The target is an AsnC family transcriptional regulator from Paenibacillus.

Target sequence: MLDSIDNHILQRLAQNSRISYTDLAKEVGLSGVAVKERIDKLVNQGIIEQFSIVVNAEKLGKKISAYLELEVEPAHLNTIVEELKANEQVAVLYEMTGACLLHVHILVEDMDQMEQFMHESIYALTGILRVENQILLKRHKNQDGLNI

Starting antibody Fv, numbered sequentially along each chain: VH: EVQLQESGPSLVKPSQTLSLTCSVTGDSITIGLWSWIRKFPGNKLEYMGYISYDGYTRYHPSLKSRISITRDTSKNQYYLQLNSVTTEDTATYYCARGLLDYWGQGTSVTVSS VL: DIVLTQSPATLSVTPGDSVSLSCRASQSVNRRVHWYQQKSHESPRLLIKYASLRQSGIPSRFSGSGSGTDFTLSINSVETEDFGMYFCQQNYYSPSTFGGGTKLEIK

Here is the predicted structure of the unmutated complex.
């Protein structure tokens, strides 16, 4: 069960994960060791899933970001999921409510690679019934995993 | 259960057109991708191109001026046509499904006068 | 075009040995490398996709690893049916390309 100190730690780390344990300890009235222990516990419990960075994919050459909605045959769902999980161009993969729907977020370098991806990584799969593709124009906000 | 089988001539003269057929059973060519790959003497593989479920084609740039991949959905067959062949086109030709998970047995084609 | 360099060109081993086959890309292809086996008088057979995902029906003694430019196919305890050619392929950039192959042969 999370107490008010745990919630404060989560909120501060969500805003700036580079905050020092010393500064965070001052905010919550604990020692740096006690803060580290609380953070380790949150990781061990799976409340903090990982520490990572958020990058500007466009500046790394991934100029195209798109969301796909896939309707798939139930008999092929597990195979399709395994294929997409292994595909590095797939950044996010969700199984959705409803009849065998997948939500897929992809990052590719350009429209030629988008066309290649759609044919070679999506249409090549057995069991794809319907595909909707929406290319993202501009990212106005990115707080995925930051809204606590 | 998915099977692909290549057929066509084993000998073609230089400057002629190589035409091959891939017959598919156990799956419909109106779904997915359908590729042609060739293996040269010396074990060098080249991905030649594909035709997709809707007839869209993509070709290796070095072949683009002389390759054509077509299909007949009523026969569940797709085809390779390679124009103006030379002895450098001597190879074993394979058809394969999508992610290259099913391959035909291959057909050896020799280009010589 | 992305050049895939496979090494060694030939690897002579005794059944029961464990081996590693190398595939090096001329520039990063992320994890979009796939491995194939081709035995004498047979068609290529997909073994590993996306560098490390074993294809259904492939024995667990086959495994793959790598990302970027360096990729490895490992065979733990080679069996007599494993002798043949091994190819890597990238399909991150068009055109898709294959490595020159490694021949695994009996010593």
């Amino acid at each position: 069960m999370l107490d008010s100190i745990d919630n404060h730690i989560l909120q501060r780390l969500a805003q700036n994960s580079r905050i020092s344990y010393t500064d965070l300890a001052k905010e919550v009235g604990l020692s740096g060791v006690a803060v580290k222990e609380r953070i380790d516990k949150l990781v061990n419990q799976g409340i903090i899933e990982q520490f990572s960075i958020v990058v500007n994919a466009e500046k790394l050459g991934k100029k195209i970001s798109a969301y796909l909605e896939l309707e798939v045959e139930p008999a092929h769902l597990n195979t399709i999921v395994e294929e997409l999980k292994a595909n590095e161009q797939v950044a996010v993969l969700y199984e959705m409510t409803g009849a065998c729907l997948l939500h897929v977020h992809i990052l590719v370098e350009d429209m030629d690679q988008m066309e290649q991806f759609m044919h070679e990584s999506i249409y090549a799969l057995t069991g794809i019934l319907r595909v909707e593709n929406q290319i993202l124009l501009k990212r106005h906000k990115n707080q995925d995993g930051l809204n606590i | 259960e998915v099977q692909l089988q290549e057929s066509g001539p084993s000998l073609v003269k230089p400057s002629q057109t190589l035409s091959l057929t891939c017959s598919v059973t156990g799956d419909s060519i109106t779904i997915g991708l359908w590729s042609w790959i060739r293996k040269f003497p010396g074990n060098k593989l080249e991905y030649m191109g594909y035709i997709s479920y809707d007839g869209y084609t993509r070709y290796h740039p070095s072949l683009k001026s002389r390759i054509s991949i077509t299909r007949d959905t009523s026969k569940n067959q797709y085809y390779l046509q390679l124009n103006s062949v030379t002895t450098e086109d001597t190879a074993t030709y394979y058809c394969a499904r999508g992610l290259l998970d099913y391959w035909g047995q291959g057909t050896s084609v020799t280009v010589s006068s | 075009d992305i050049v895939l360099t496979q090494s060694p060109a030939t690897l002579s081993v005794t059944p029961g040995d464990s081996v590693s086959l190398s595939c090096r890309a001329s520039q990063s292809v992320n994890r979009r490398v796939h491995w194939y086996q081709q035995k004498s008088h047979e068609s290529p057979r997909l073994l590993i996709k996306y560098a490390s995902l074993r294809q259904s029906g492939i024995p667990s003694r086959f495994s793959g690893s790598g990302s970027g430019t360096d990729f490895t196919l490992s065979i733990n305890s080679v069996e007599t049916e494993d002798f043949g050619m091994y190819f890597c392929q990238q399909n991150y950039y068009s055109p898709s390309t294959f490595g020159g192959g490694t021949k695994l042969e009996i010593k």

All structures and binding effects described here are computed, and none is measured.

## Mutant 1

Q: Heavy Y56 in CDR-H2 lies against target E115 and H119 and hydrogen-bonds to E115. What does Y56N do?

A: It is predicted to destabilize the complex greatly, leaving no reliable binding pose. Asparagine can hydrogen-bond too, but probably lacks the reach and broad face of the ring.

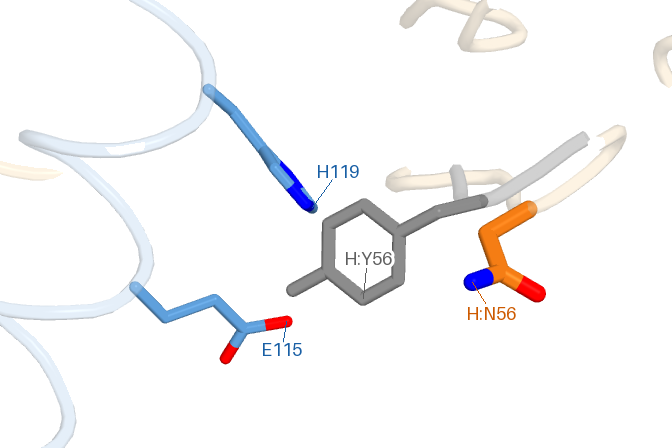
Heavy Y56N beside target E115 and H119, with the old side chain gray, the new one orange and target residues blue. The close-ups each come from a single predicted structure, whose polar contacts are dashed; a bond that most other predictions lack is treated as absent in the text.

## Mutant 2

Q: Heavy L33 in CDR-H1 sits against target H119, E120 and A124. How does L33Q fare?

A: Strong destabilization is predicted, and the pose becomes uncertain. A polar amide may be a poor substitute for leucine on this stretch of helix.

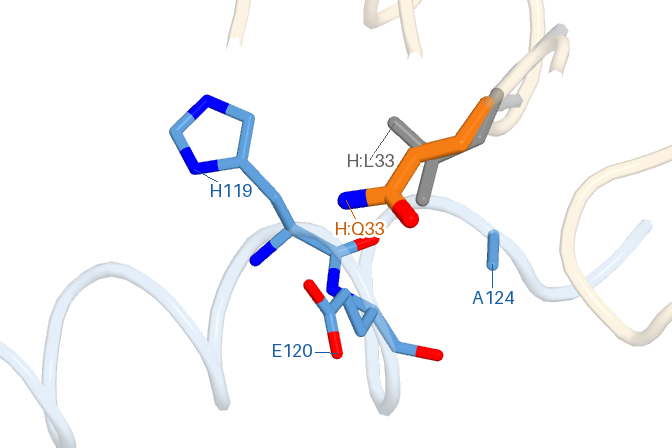
Heavy L33Q, laid onto the earlier design's pose, with target H119, E120 and A124.

## Mutant 3

Q: Light N30 in CDR-L1 touches target E88. What happens with N30Y?

A: The mutation is predicted to stabilize the complex, and this mutant becomes the running best. The tyrosine touches target K62 as well as E88, suggesting that the larger ring covers more surface. Elsewhere, heavy Y50 gains a hydrogen bond to target E120.

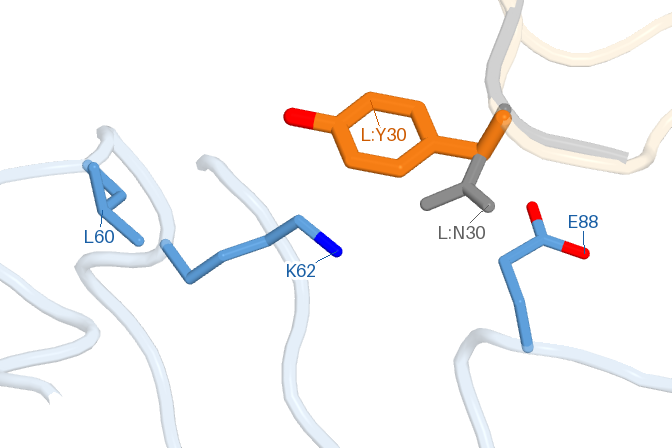
Light N30Y with target L60, K62 and E88.

## Mutant 4

Q: Heavy L33 and Y56 both contact target H119. What comes of heavy L33H+Y56T?

A: The pair is predicted to destabilize the complex severely, with no dependable pose. Either mutation could be responsible, since each replaces a well-packed side chain with a more polar one.

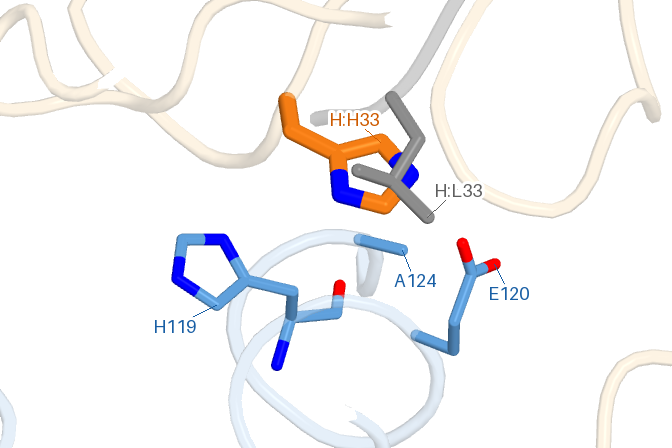
Heavy L33H with target H119, E120 and A124.

## Mutant 5

Q: Light V29 grazes target E88, while light Y93 in CDR-L3 hydrogen-bonds to target E109. What is the effect of light V29I+Y93F?

A: Predicted stability is about unchanged, so the running best stays. Light I29 makes no lasting contact, and light F93 only brushes target E109 and Q116. The tyrosine's hydrogen bond appears dispensable here.

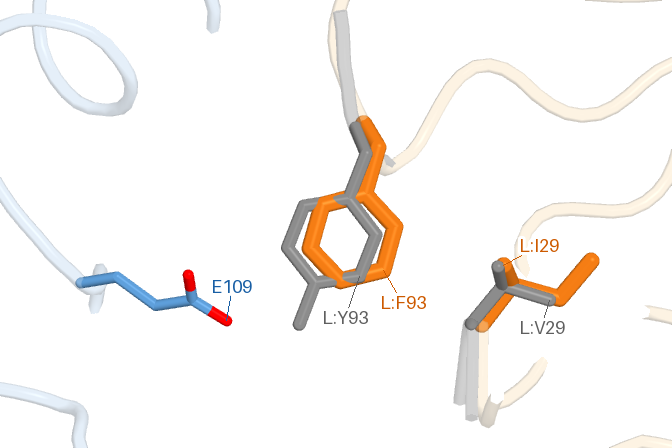
Light V29I+Y93F with target E109.

## Mutant 6

Q: Light Y30 touches target K62 and E88, and light R32 touches E88 and hydrogen-bonds to target Q89. What about light Y30E+R32Y?

A: This mutant is predicted to destabilize the complex, and its pose is unreliable. Adding a negative charge and removing a positive one beside acidic E88 is a plausible cause.

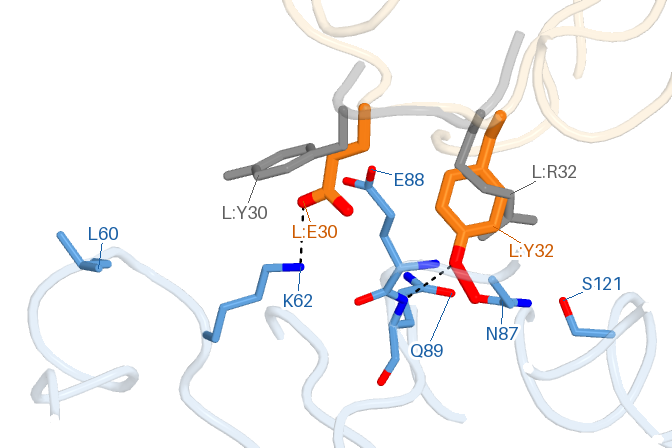
Light Y30E+R32Y with target K62, E88, Q89 and their neighbors.

## Mutant 7

Q: Heavy S52 in CDR-H2 rests against target H119. How does S52Y compare?

A: The prediction is a much less stable complex with no settled pose. A bulky ring may crowd a spot already flanked by heavy Y50, Y53 and Y56.

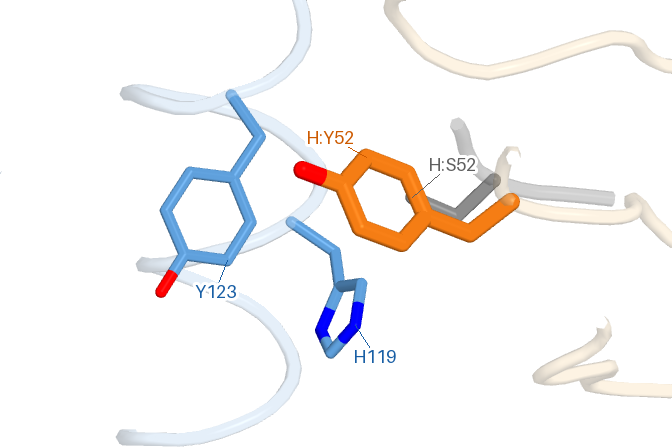
Heavy S52Y with target H119 and Y123.

## Mutant 8

Q: Heavy Y50 contacts target H119 and hydrogen-bonds to E120; heavy R58 forms a salt bridge with target D112 and touches Q116. What follows from heavy Y50R+R58I?

A: Together they are predicted to destabilize the complex sharply, and no trustworthy pose emerges. Isoleucine cannot pair with D112, and arginine may not replace the ring's packing, though their effects cannot be separated.

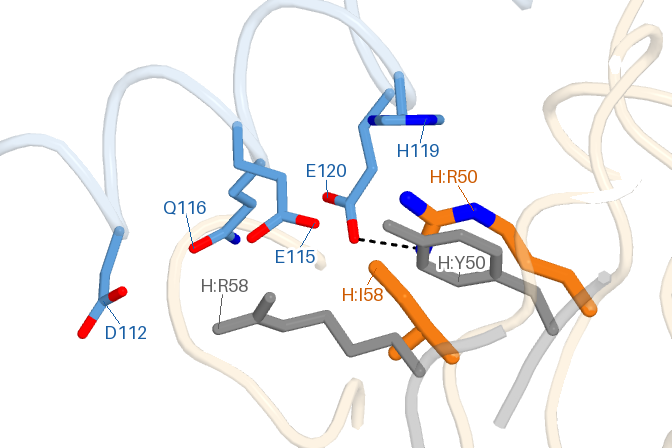
Heavy Y50R+R58I with target D112, Q116, H119 and E120.

## Mutant 9

Q: Heavy L33 meets target H119, E120 and A124, while light S94 just reaches target Q116. What does heavy L33Q + light S94Q give?

A: A large loss of stability is predicted, again with an uncertain pose. Heavy L33Q did this alone, so little can be learned about light S94Q.

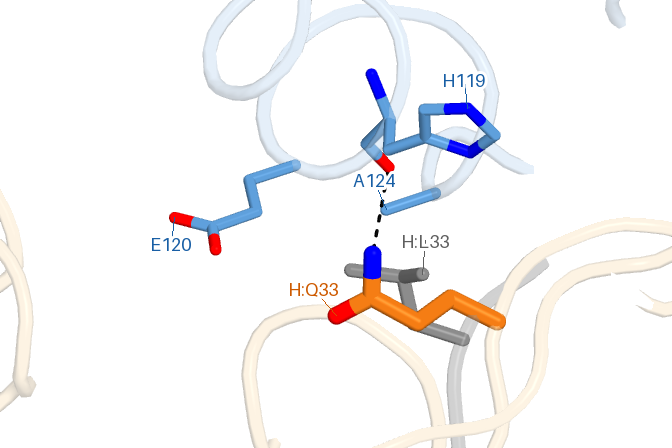
Heavy L33Q with target H119, E120 and A124.

## Mutant 10

Q: Heavy S52 touches target H119, and light R31 hydrogen-bonds to the backbone of target A86. How does heavy S52Y + light R31V turn out?

A: It is predicted to destabilize the complex greatly and has no reliable pose. Valine's side chain cannot make that hydrogen bond, but heavy S52Y alone could account for the result.

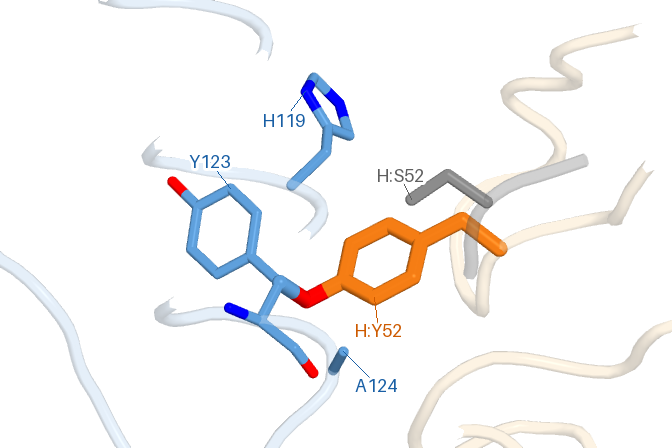
Heavy S52Y with target H119, Y123 and A124.

## Mutant 11

Q: Heavy I31 has no persistent target contact; light Y92 in CDR-L3 touches target Q89 and hydrogen-bonds to E109. What does heavy I31Y + light Y92R do?

A: The pair is predicted to stabilize the complex greatly, and both mutations enter the running best. Light R92 forms salt bridges with target E88 and E109, while heavy Y31 makes no steady contact. Charge pairing is the likely reason, although neither mutation is tested alone. Elsewhere, heavy R58 gains a salt bridge with target E120, light Y50 reaches target E83, and heavy Y56 loses its hydrogen bond to target E115.

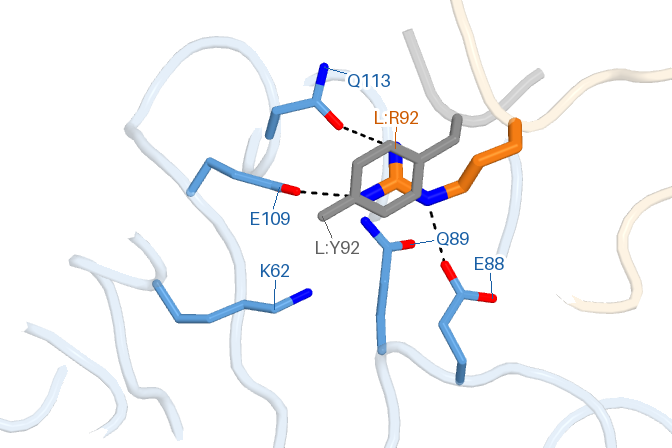
Light Y92R with target E88, Q89, E109 and their neighbors.

## Mutant 12

Q: Heavy S52 lies against target H119, and light Y30 against target E88. What happens with heavy S52Y + light Y30F?

A: Destabilization is predicted. Light F30 still touches E88. Heavy Y52 contacts target H119 and Y123, but heavy Y53 loses Y123, which fits crowding between the rings. The missing light-chain hydroxyl may also matter.

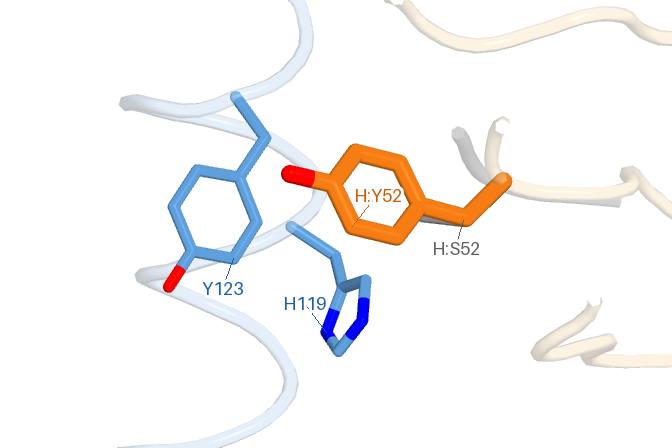
Heavy S52Y with target H119 and Y123.

## Mutant 13

Q: Heavy Y31 has no steady partner, and light Y30 contacts target E88. What is the result of heavy Y31I + light Y30G?

A: The complex is predicted to be less stable. Heavy I31 also lacks steady contact, light G30 scarcely reaches E88, and light R32 loses its salt bridge with E88. The ring may help organize this loop, though the heavy-chain reversion could contribute.

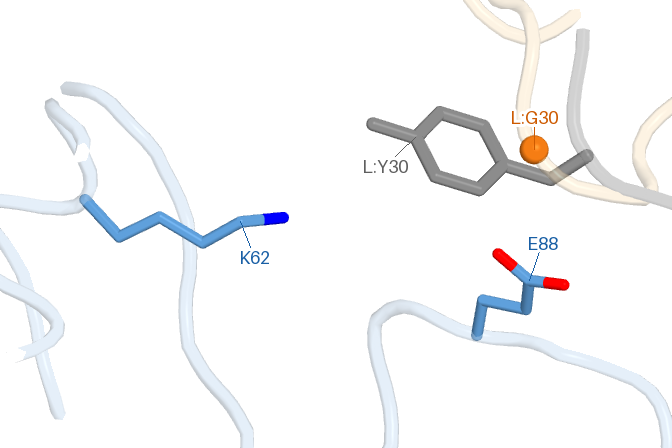
Light Y30G with target K62 and E88.

## Mutant 14

Q: Heavy G32 in CDR-H1 only skims target Y123 and A124, and heavy L99 in CDR-H3 grazes target E83. What about heavy G32Q+L99Q?

A: These mutations are predicted to stabilize the complex, and both join the running best. Heavy Q32 rests on target A124 and hydrogen-bonds to its backbone and to T126. Heavy Q99 hydrogen-bonds to target E83 and touches A124 and L125. Both glutamines seem to turn marginal contacts into close polar ones, so neither gets sole credit.

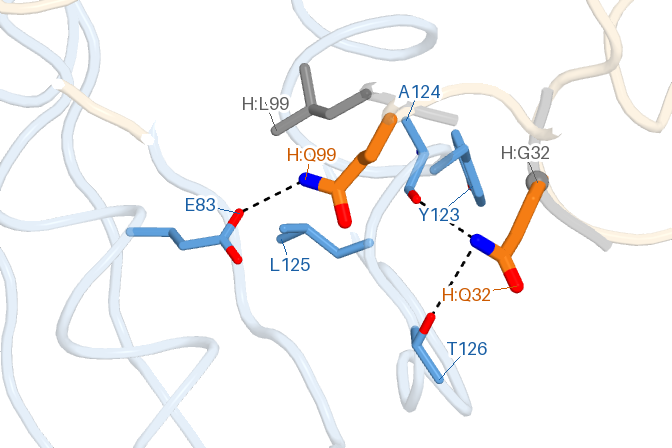
Heavy G32Q+L99Q with target E83, A124, L125 and T126.

## Mutant 15

Q: Heavy Y53 lies against target H119 and Y123, and light R92 bridges target E88 and E109. How does heavy Y53T + light R92K fare?

A: It is predicted to destabilize the complex. Heavy T53 hardly reaches either partner, and light K92 pairs only with E88. Light R32 gains packing against E88, but heavy Q32 loses its contacts with target A124. Both the ring and arginine's broader charged tip may be missed.

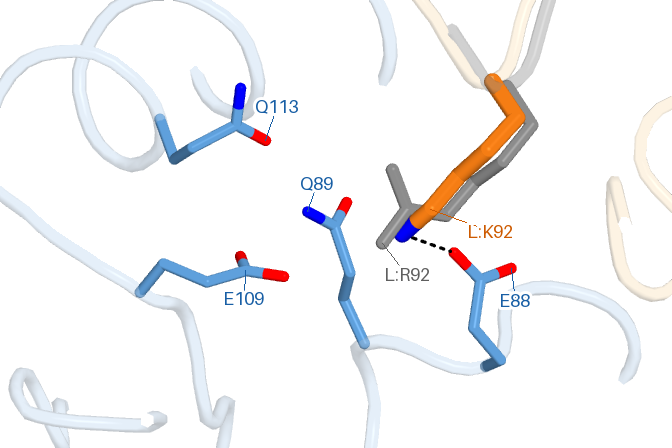
Light R92K with target E88, Q89, E109 and Q113.

## Mutant 16

Q: Heavy L33 contacts target H119, E120 and A124, and light R32 has a salt bridge with target E88. What comes of heavy L33I + light R32W?

A: Strong destabilization is predicted. Heavy I33 keeps the same partners, while light W32 touches target N87 and E88, trading the salt bridge for a hydrogen bond. Heavy Q32 and Q99 lose their hydrogen bonds to target A124 and E83 respectively, and light R31 leaves target A86. Lost charge and added bulk may unsettle the interface, but isoleucine's branching could also contribute.

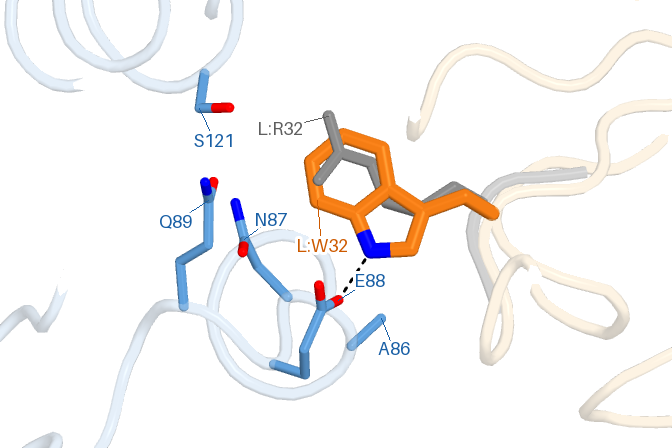
Light R32W with target A86, N87, E88 and Q89.

## What the target wants

The overall best is mutant 14, carrying heavy I31Y+G32Q+L99Q and light N30Y+Y92R. It is predicted to form a far more stable complex than the start, with a confidently modelled interface.

Final sequences: VH: EVQLQESGPSLVKPSQTLSLTCSVTGDSITYQLWSWIRKFPGNKLEYMGYISYDGYTRYHPSLKSRISITRDTSKNQYYLQLNSVTTEDTATYYCARGQLDYWGQGTSVTVSS VL: DIVLTQSPATLSVTPGDSVSLSCRASQSVYRRVHWYQQKSHESPRLLIKYASLRQSGIPSRFSGSGSGTDFTLSINSVETEDFGMYFCQQNRYSPSTFGGGTKLEIK

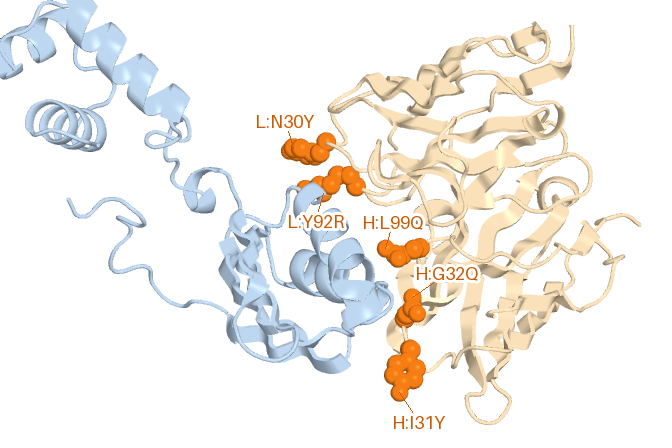
The whole final complex, with the target pale blue, the binder pale orange and side chains that differ from the start as orange spheres.

Along the target helix around H119, the predictions favor leucine at heavy 33, tyrosines at heavy 50, 53 and 56, and a small serine at heavy 52. At target E83 and A124 to T126, they favor the hydrogen-bonding glutamines at heavy 32 and 99, tested only together.

Opposite the target's acidic residues, the favored design places positive charge: light R92 at E88 and E109, light R32 at E88, heavy R58 at D112, and the unvaried light K49 at E83. Tyrosine at light 30 adds packing beside E88.

The predictions argue against polar replacements at heavy 33, bulk at heavy 52 and a short side chain at heavy 56. Less certainly, since the evidence comes from paired mutations, they also disfavor giving up the arginines that pair with target acids or adding negative charge near target E88.